# Fitting a nanobody to 7,8-dihydroneopterin aldolase

The target is 7,8-dihydroneopterin aldolase from Actinomycetota, an enzyme of folate biosynthesis.

Target sequence: MQAMPDRVRLTGMRFSATHGVYDFERAQPQTFVVDVTCELLSRPDSDELATTLDYAELARVIAADVTGEPVNLIESLAERIARTCLRHPLVGAVEVTVHKPNAVMPVELTDITVTITRSRPA

Starting nanobody: QVQLVESGGGSAQPGGSLRLSCAVSGSITDEAYLGWFRQAPGKQRELVARISRANGSTNYADSVKGRFTISRDNGWNTVYLQSNSLKPEDSAVYYCNVLLLDFRRRKDYLYWGQGTQVTVSS

Folding the sequences together gives this model.
């Protein structure tokens, strides 16, 4: 029997930011949506004593990442967010999805996403 | 080169209407976006409305949805902003804008008119 880690998920966090490769994207904020799923490190008795992962603080540091210095690629934004989440001592792995639903594209589409998964170094 | 000339600005009472026009000259590709921005004193220039030449999709600022309508003539020689139910907070200089995108080279070109003042009495 394998123990599955506990997970915390923050879904649909919306931000206004200027990420992108085009000059107009740096001048015109657009919506980005972030989903994160954090896998918590297992501890035999931690849930009984849990101060669980502080969800409000996690959301705040993610907001700072998204509204901070612009990046060219949403892959880079996802990487930034993953690194920030993994700095929390309870987080062993994270899955980050970044949405760019209002990107200017040559065809009409509903959404553009990038999903990455990262773990603490071995 | 693209040249843009706005007209139709002026004064209005609250609840009134104005129709802004933007005469567009020069080469406009199918990958162009035409729109209106506004800037109130001490504030950053903000998007009001935009229309895609490629597919006709429109985008509006939340503050104007349901009150303002962007449109154009058949030849894309004139872009209009029908501004209804005007409020004092709509007072600003309104700028016509064209965004030309070159998706293959990942380049963008922004063109601006000189602006037209809209003043709604308080």
């Amino acid at each position: 029997m394998q123990a599955m880690p506990d997970r915390v998920r923050l879904t649909g966090m919306r931000f206004s930011a200027t990420h992108g490769v085009y000059d107009f994207e740096r001048a015109q904020p657009q919506t980005f949506v972030v989903d994160v799923t954090c896998e918590l490190l297992s501890r035999p008795d931690s849930d009984e004593l849990a101060t669980t992962l502080d969800y409000a603080e996690l959301a705040r540091v993610i907001a700072a990442d998204v509204t901070g210095e612009p990046v060219n690629l949403i892959e880079s934004l996802a990487e930034r967010i993953a690194r920030t989440c993994l700095r929390h001592p309870l987080v062993g792995a994270v899955e980050v999805t970044v949405h760019k639903p209002n990107a200017v594209m040559p065809v009409e589409l509903t959404d553009i996403t990038v999903t990455i998964t990262r773990s603490r170094p071995a | 080169q693209v040249q843009l000339v706005e007209s139709g600005g002026g004064s209005a009472q609250p609840g009134g209407s104005l129709r802004l026009s933007c005469a567009v000259s020069g080469s406009i590709t199918d990958e162009a976006y035409l729109g209106w921005f506004r800037q109130a004193p001490g504030k950053q220039r903000e998007l009001v409305a935009r229309i895609s030449r490629a597919n006709g999709s429109t985008n509006y600022a939340d503050s104007v949805k349901g009150r303002f309508t962007i449109s154009r003539d058949n030849g894309w020689n004139t872009v209009y902003l029908q501004s209804n139910s005007l409020k004092p907070e709509d007072s600003a200089v309104y700028y016509c804008n064209v965004l030309l995108l070159d998706f293959r080279r990942r380049k963008d070109y922004l063109y601006w008119g000189q602006g037209t003042q809209v003043t709604v009495s308080s």

The site has two main parts. One runs from the target's V21 and Y22 through helical D23 and F24 to Q28. The other is a loop containing N102, V104, M105, P106 and E108. Both chains are numbered sequentially, without an antibody numbering scheme.

Nothing here is measured in a lab: every structure and every effect is a computed prediction. Mutations are always in the nanobody, and each mutant is compared with the parent, the best design so far.

## L101->Y + D102->I + K107->V

In CDR3, L101 rests against the target's Y22, F24 and V104, while D102 and K107 only graze Y22. What do a ring and two branched side chains do here?

Prediction: The set is deleterious, and the mutant has no reliable pose. Tyrosine may be too bulky for the space between those target residues.

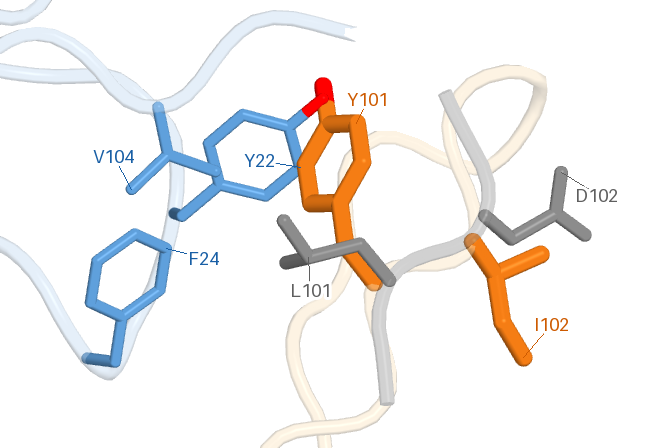
L101->Y + D102->I overlaid on the parent's pose near target Y22, F24 and V104, with old side chains gray, new ones orange and target residues blue. Throughout, dashed lines are the polar contacts of just the one model drawn; the text counts only contacts that most of the models share.

## E31->D + R106->Y + K107->P

E31 in CDR1 has no lasting contact, and R106 and K107 brush the target's Y22. How does a shorter acid fare alongside the loss of two positive charges?

Prediction: Binding is expected to diminish, with no dependable placement. Proline could distort CDR3, though the parent's contacts do not explain the loss.

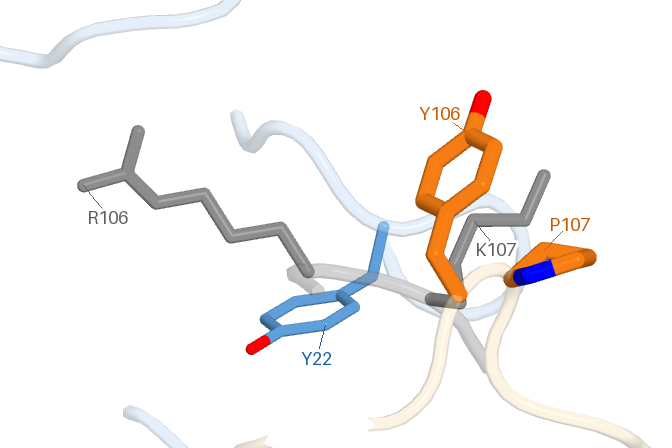
R106->Y + K107->P overlaid on the parent's pose beside target Y22.

## F103->V + D108->Y

F103 lies on the target's V104, M105 and P106. D108 touches target Y22, D23 and F24 and hydrogen-bonds to the backbone of the last two, despite sharing D23's negative charge. What if one shrinks and the other grows?

Prediction: This pair is deleterious, and the pose is uncertain. The charge repulsion goes, but valine may reach too little surface, or tyrosine may crowd the target's backbone.

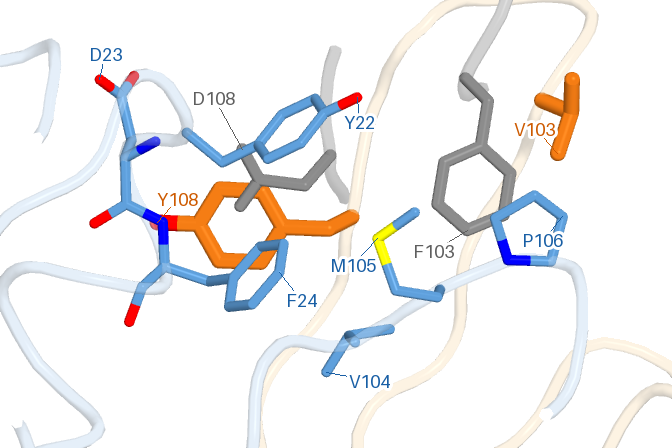
F103->V + D108->Y with target Y22 to F24 and V104 to P106.

## N59->H + R106->Y

N59 in CDR2 has no steady partner, and R106 hardly reaches the target's Y22. What comes of placing a ring at each?

Prediction: The pair is predicted to boost binding and becomes the parent. H59 now contacts the target's N102, and Y106 settles against V21 and Y22, while the nanobody's R50 loses a hydrogen bond to target Q28. Both rings probably add useful contact surface. R106->Y also appeared in a losing mutant, so its companions matter.

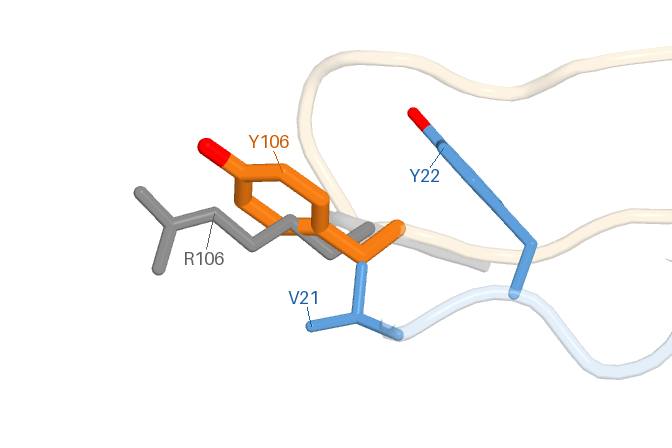
R106->Y beside target V21 and Y22.

## Y33->W + R50->Y

Y33 in CDR1 touches the target's V104 and hydrogen-bonds to the M105 backbone. R50 in CDR2 now bonds to the backbone of target N102. Do larger ring systems suit this spot?

Prediction: The change is strongly deleterious, leaving no trustworthy pose. Tryptophan may not fit, and tyrosine may miss the backbone that flexible arginine reaches.

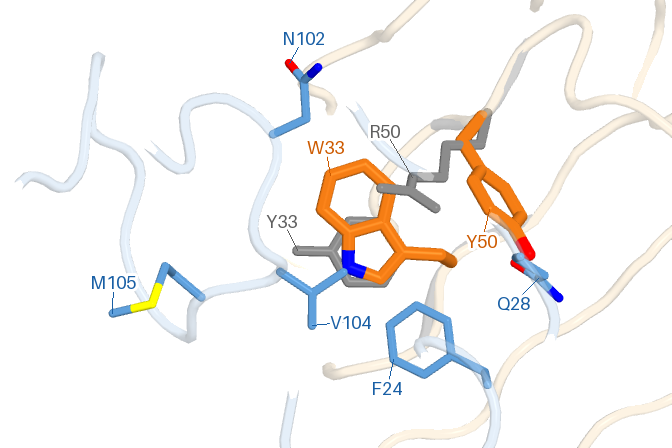
Y33->W + R50->Y overlaid on the parent's pose with target F24, Q28, N102, V104 and M105.

## R50->D + F103->Y + Y106->S

R50 bonds to the target's N102 backbone, F103 covers V104 to P106, and Y106 leans on V21 and Y22. What follows from a charge reversal and two new hydroxyl positions?

Prediction: Modelled binding drops sharply, and the pose is unresolved. Aspartate cannot normally donate a hydrogen bond as arginine does, and serine offers little packing surface, so either could be responsible.

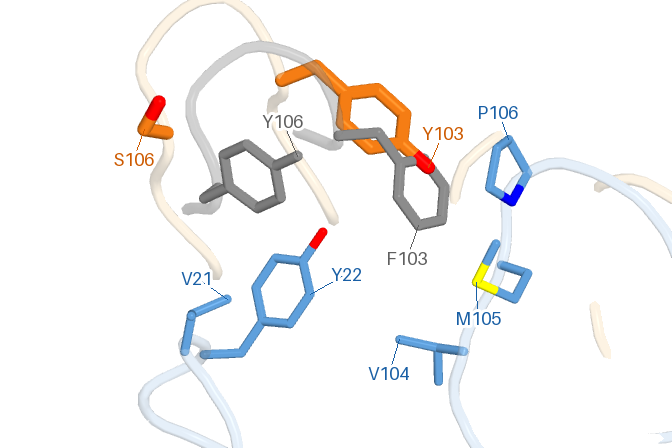
F103->Y + Y106->S overlaid on the parent's pose with target V21, Y22 and V104 to P106.

## L99->M + Y106->I + D108->N

L99 meets the target's F24, Y106 meets V21 and Y22, and D108 bonds to the D23 and F24 backbone. How does neutralizing the acid go with two hydrophobic swaps?

Prediction: Together they are highly deleterious, with no clear pose. Any relief of repulsion from target D23 may be outweighed by poorer packing at the other two positions.

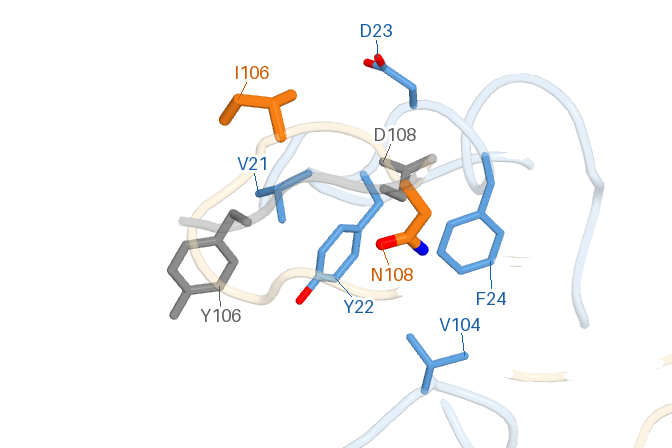
Y106->I + D108->N overlaid on the parent's pose with target V21 to F24 and V104.

## Y33->W + F103->S

Y33 and F103 both contact the target's loop around V104 and M105. Can extra bulk at one offset less at the other?

Prediction: The trade is expected to diminish binding, and the placement is unreliable. Serine is probably a poor partner for this nonpolar patch, though tryptophan remains a suspect too.

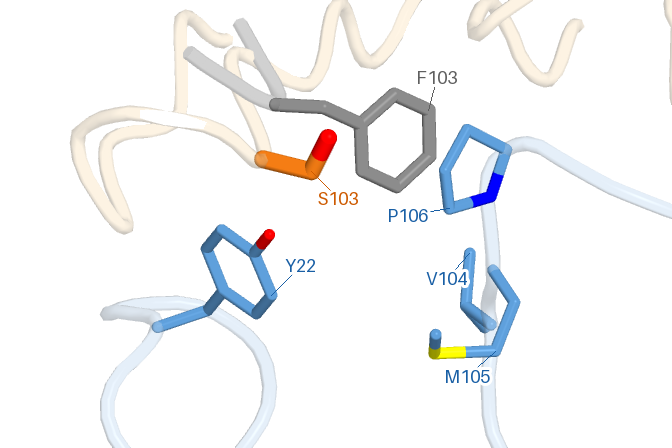
F103->S with target Y22 and V104 to P106.

## F103->W + K107->S

F103 sits on the target's V104 to P106, and K107 skims Y22. What happens with a bigger ring and a short polar side chain?

Prediction: The effect is strongly deleterious, and no convincing pose emerges. Tryptophan may overfill the space, or lysine may matter more than its light contact suggests.

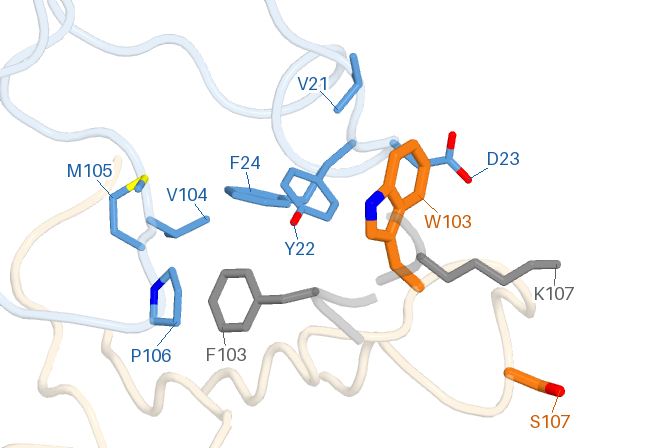
F103->W + K107->S overlaid on the parent's pose with target V21 to F24 and V104 to P106.

## N55->Y + D102->G

N55 in CDR2 just reaches the target's V107 and E108, and D102 grazes Y22. How do these peripheral positions respond?

Prediction: Computed binding falls steeply, without a settled pose. Such faint contacts do not account for it, although glycine might loosen CDR3.

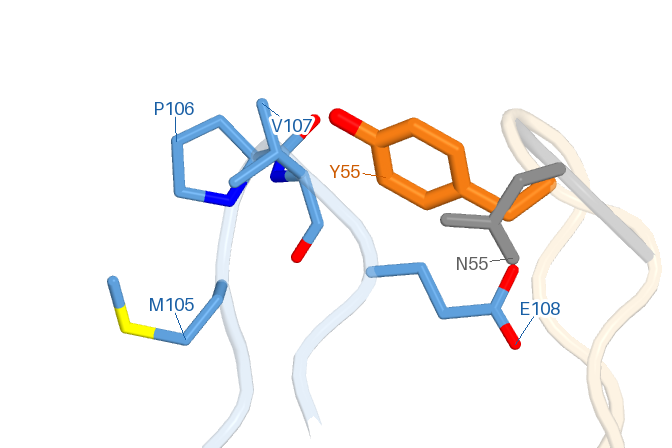
N55->Y overlaid on the parent's pose beside target M105 to E108.

## N55->T + L101->T

N55 borders the target's V107 and E108, while L101 nestles among Y22, F24 and V104. Does threonine suit the two positions?

Prediction: This mutant is strongly deleterious and cannot be placed with confidence. A hydroxyl may sit badly among those nonpolar target surfaces, or threonine's branching may strain either nanobody loop.

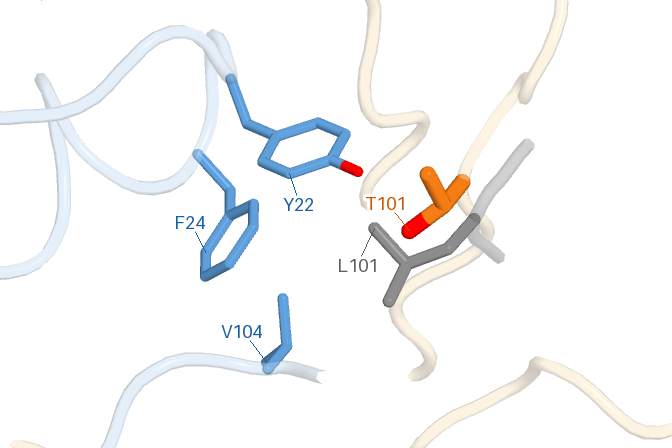
L101->T overlaid on the parent's pose with target Y22, F24 and V104.

## F103->L + D108->G

F103 still covers the target's V104 to P106, and D108 still bonds to the backbone close to acidic D23. What if both become smaller?

Prediction: A large boost in binding is predicted, and this is the new parent. G108 hydrogen-bonds to target D23 through its own backbone, while L103 only brushes Y22 and the nanobody's L101 leaves V104. The framework gains contacts: Q44 hydrogen-bonds to target S16 and touches P29, and the R45 backbone bonds to Q28.

Removing both charge and bulk at position 108 may let the nanobody seat differently, which tyrosine and asparagine might not allow. The share due to leucine is unknown.

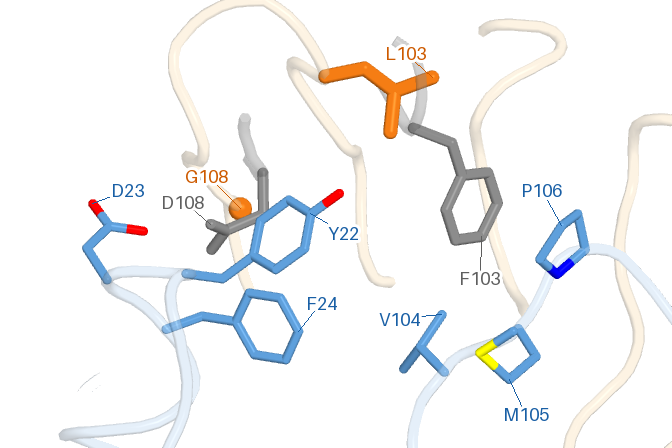
F103->L + D108->G with target Y22 to F24 and V104 to P106.

## T58->Y + K107->Y

In this parent, T58 in CDR2 hydrogen-bonds to the target's E108 through backbone and side chain, and K107 forms a salt bridge with D23. How do two tyrosines compare?

Prediction: They are highly deleterious, and the pose becomes uncertain. A small hydroxyl and a positive charge probably suit these target acids better than bulky rings.

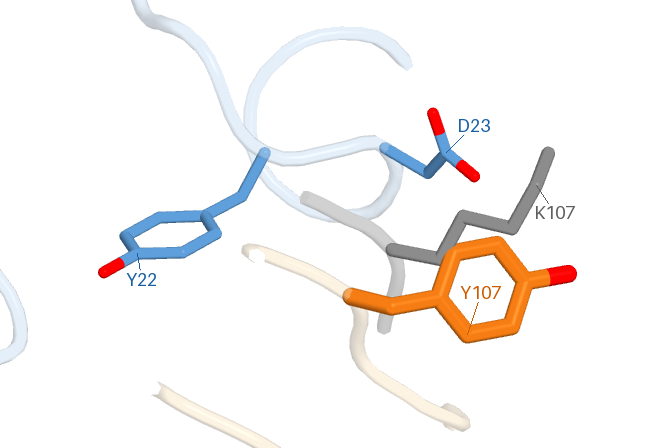
K107->Y beside target Y22 and D23.

## Y33->H + L101->F

Y33 lies against the target's V104 and M105 and bonds to the M105 backbone. L101 touches Y22 and F24. What do histidine and phenylalanine bring?

Prediction: Binding is predicted to diminish greatly, with no firm pose. Histidine may be too polar for its patch, and phenylalanine, like tyrosine earlier, may crowd position 101.

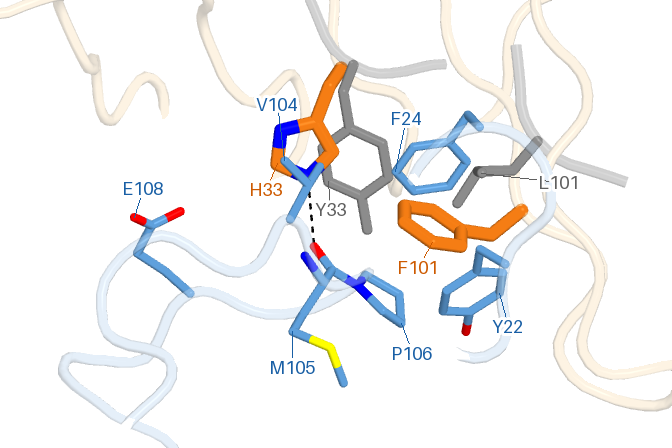
Y33->H + L101->F with target Y22, F24, V104 to P106 and E108.

## Y33->F + S52->N + L101->A

Y33 contacts the target's V104 and M105, its hydroxyl available for the backbone bond. S52 in CDR2 has no regular partner, and L101 meets target Y22 and F24. What results from trimming two side chains and lengthening one?

Prediction: The trio is beneficial and is kept. F33 holds the packing without the hydrogen bond, N52 bonds to the target's P106 backbone, and A101 makes no steady contact.

Elsewhere, the nanobody's H59 gains a hydrogen bond to target E108, and R45 adds one to Q28. Q44 leaves P29 and now rests on S16 without bonding, and K107 loses its salt bridge. The new bonds may outweigh these losses, and small, nonpolar alanine may make room, but no mutation is tested alone.

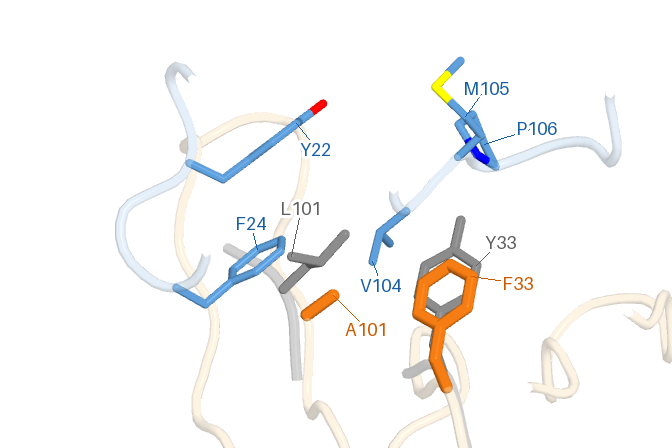
Y33->F + L101->A with target Y22, F24 and V104 to P106.

## The resulting design

The best design carries Y33->F + S52->N + N59->H + L101->A + F103->L + R106->Y + D108->G. It has a confidently modelled interface and is predicted to bind far better than the start.

Final nanobody: QVQLVESGGGSAQPGGSLRLSCAVSGSITDEAFLGWFRQAPGKQRELVARINRANGSTHYADSVKGRFTISRDNGWNTVYLQSNSLKPEDSAVYYCNVLLADLRRYKGYLYWGQGTQVTVSS

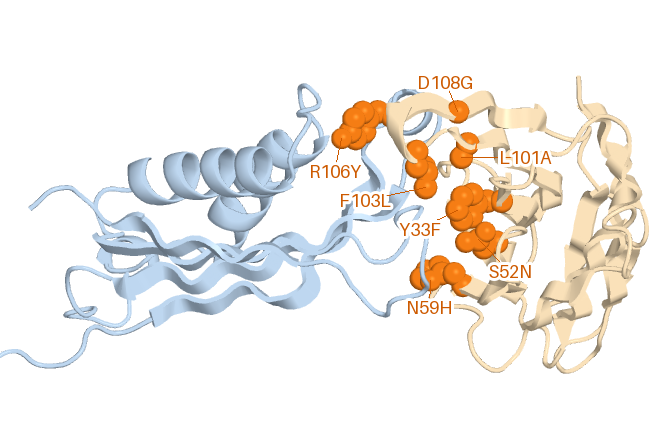
The whole complex, with the target pale blue, the nanobody pale orange and side chains that differ from the start as orange spheres.

## What this target wants

The predictions favor a hydrophobic core of moderately sized side chains. The nanobody's F33 covers target V104 and M105, L99 and L110 meet F24, and L103 ends up against Y22, F24 and P106. An aromatic at nanobody position 106 covers target V21 and Y22. Small residues suit positions 101 and 108, with G108 and Y106 both bonding to target D23 through their backbones and K107 lying against it.

Around that core, the predictions favor hydrogen-bond donors in CDR2. R50, N52, N55 and H59 all bond to the backbone of the target's loop from P101 to P106, and H59 also reaches the N102 and E108 side chains. The framework contributes too, with F37, R45 and W112 gathered around target Q28.

The predictions disfavor tryptophan or histidine at nanobody position 33, rings at 101, tryptophan or serine at 103, and replacing R50 or K107. An acid beside target D23 also looks best avoided. Because every mutant combines changes, these are leads about individual positions, and none is proven alone.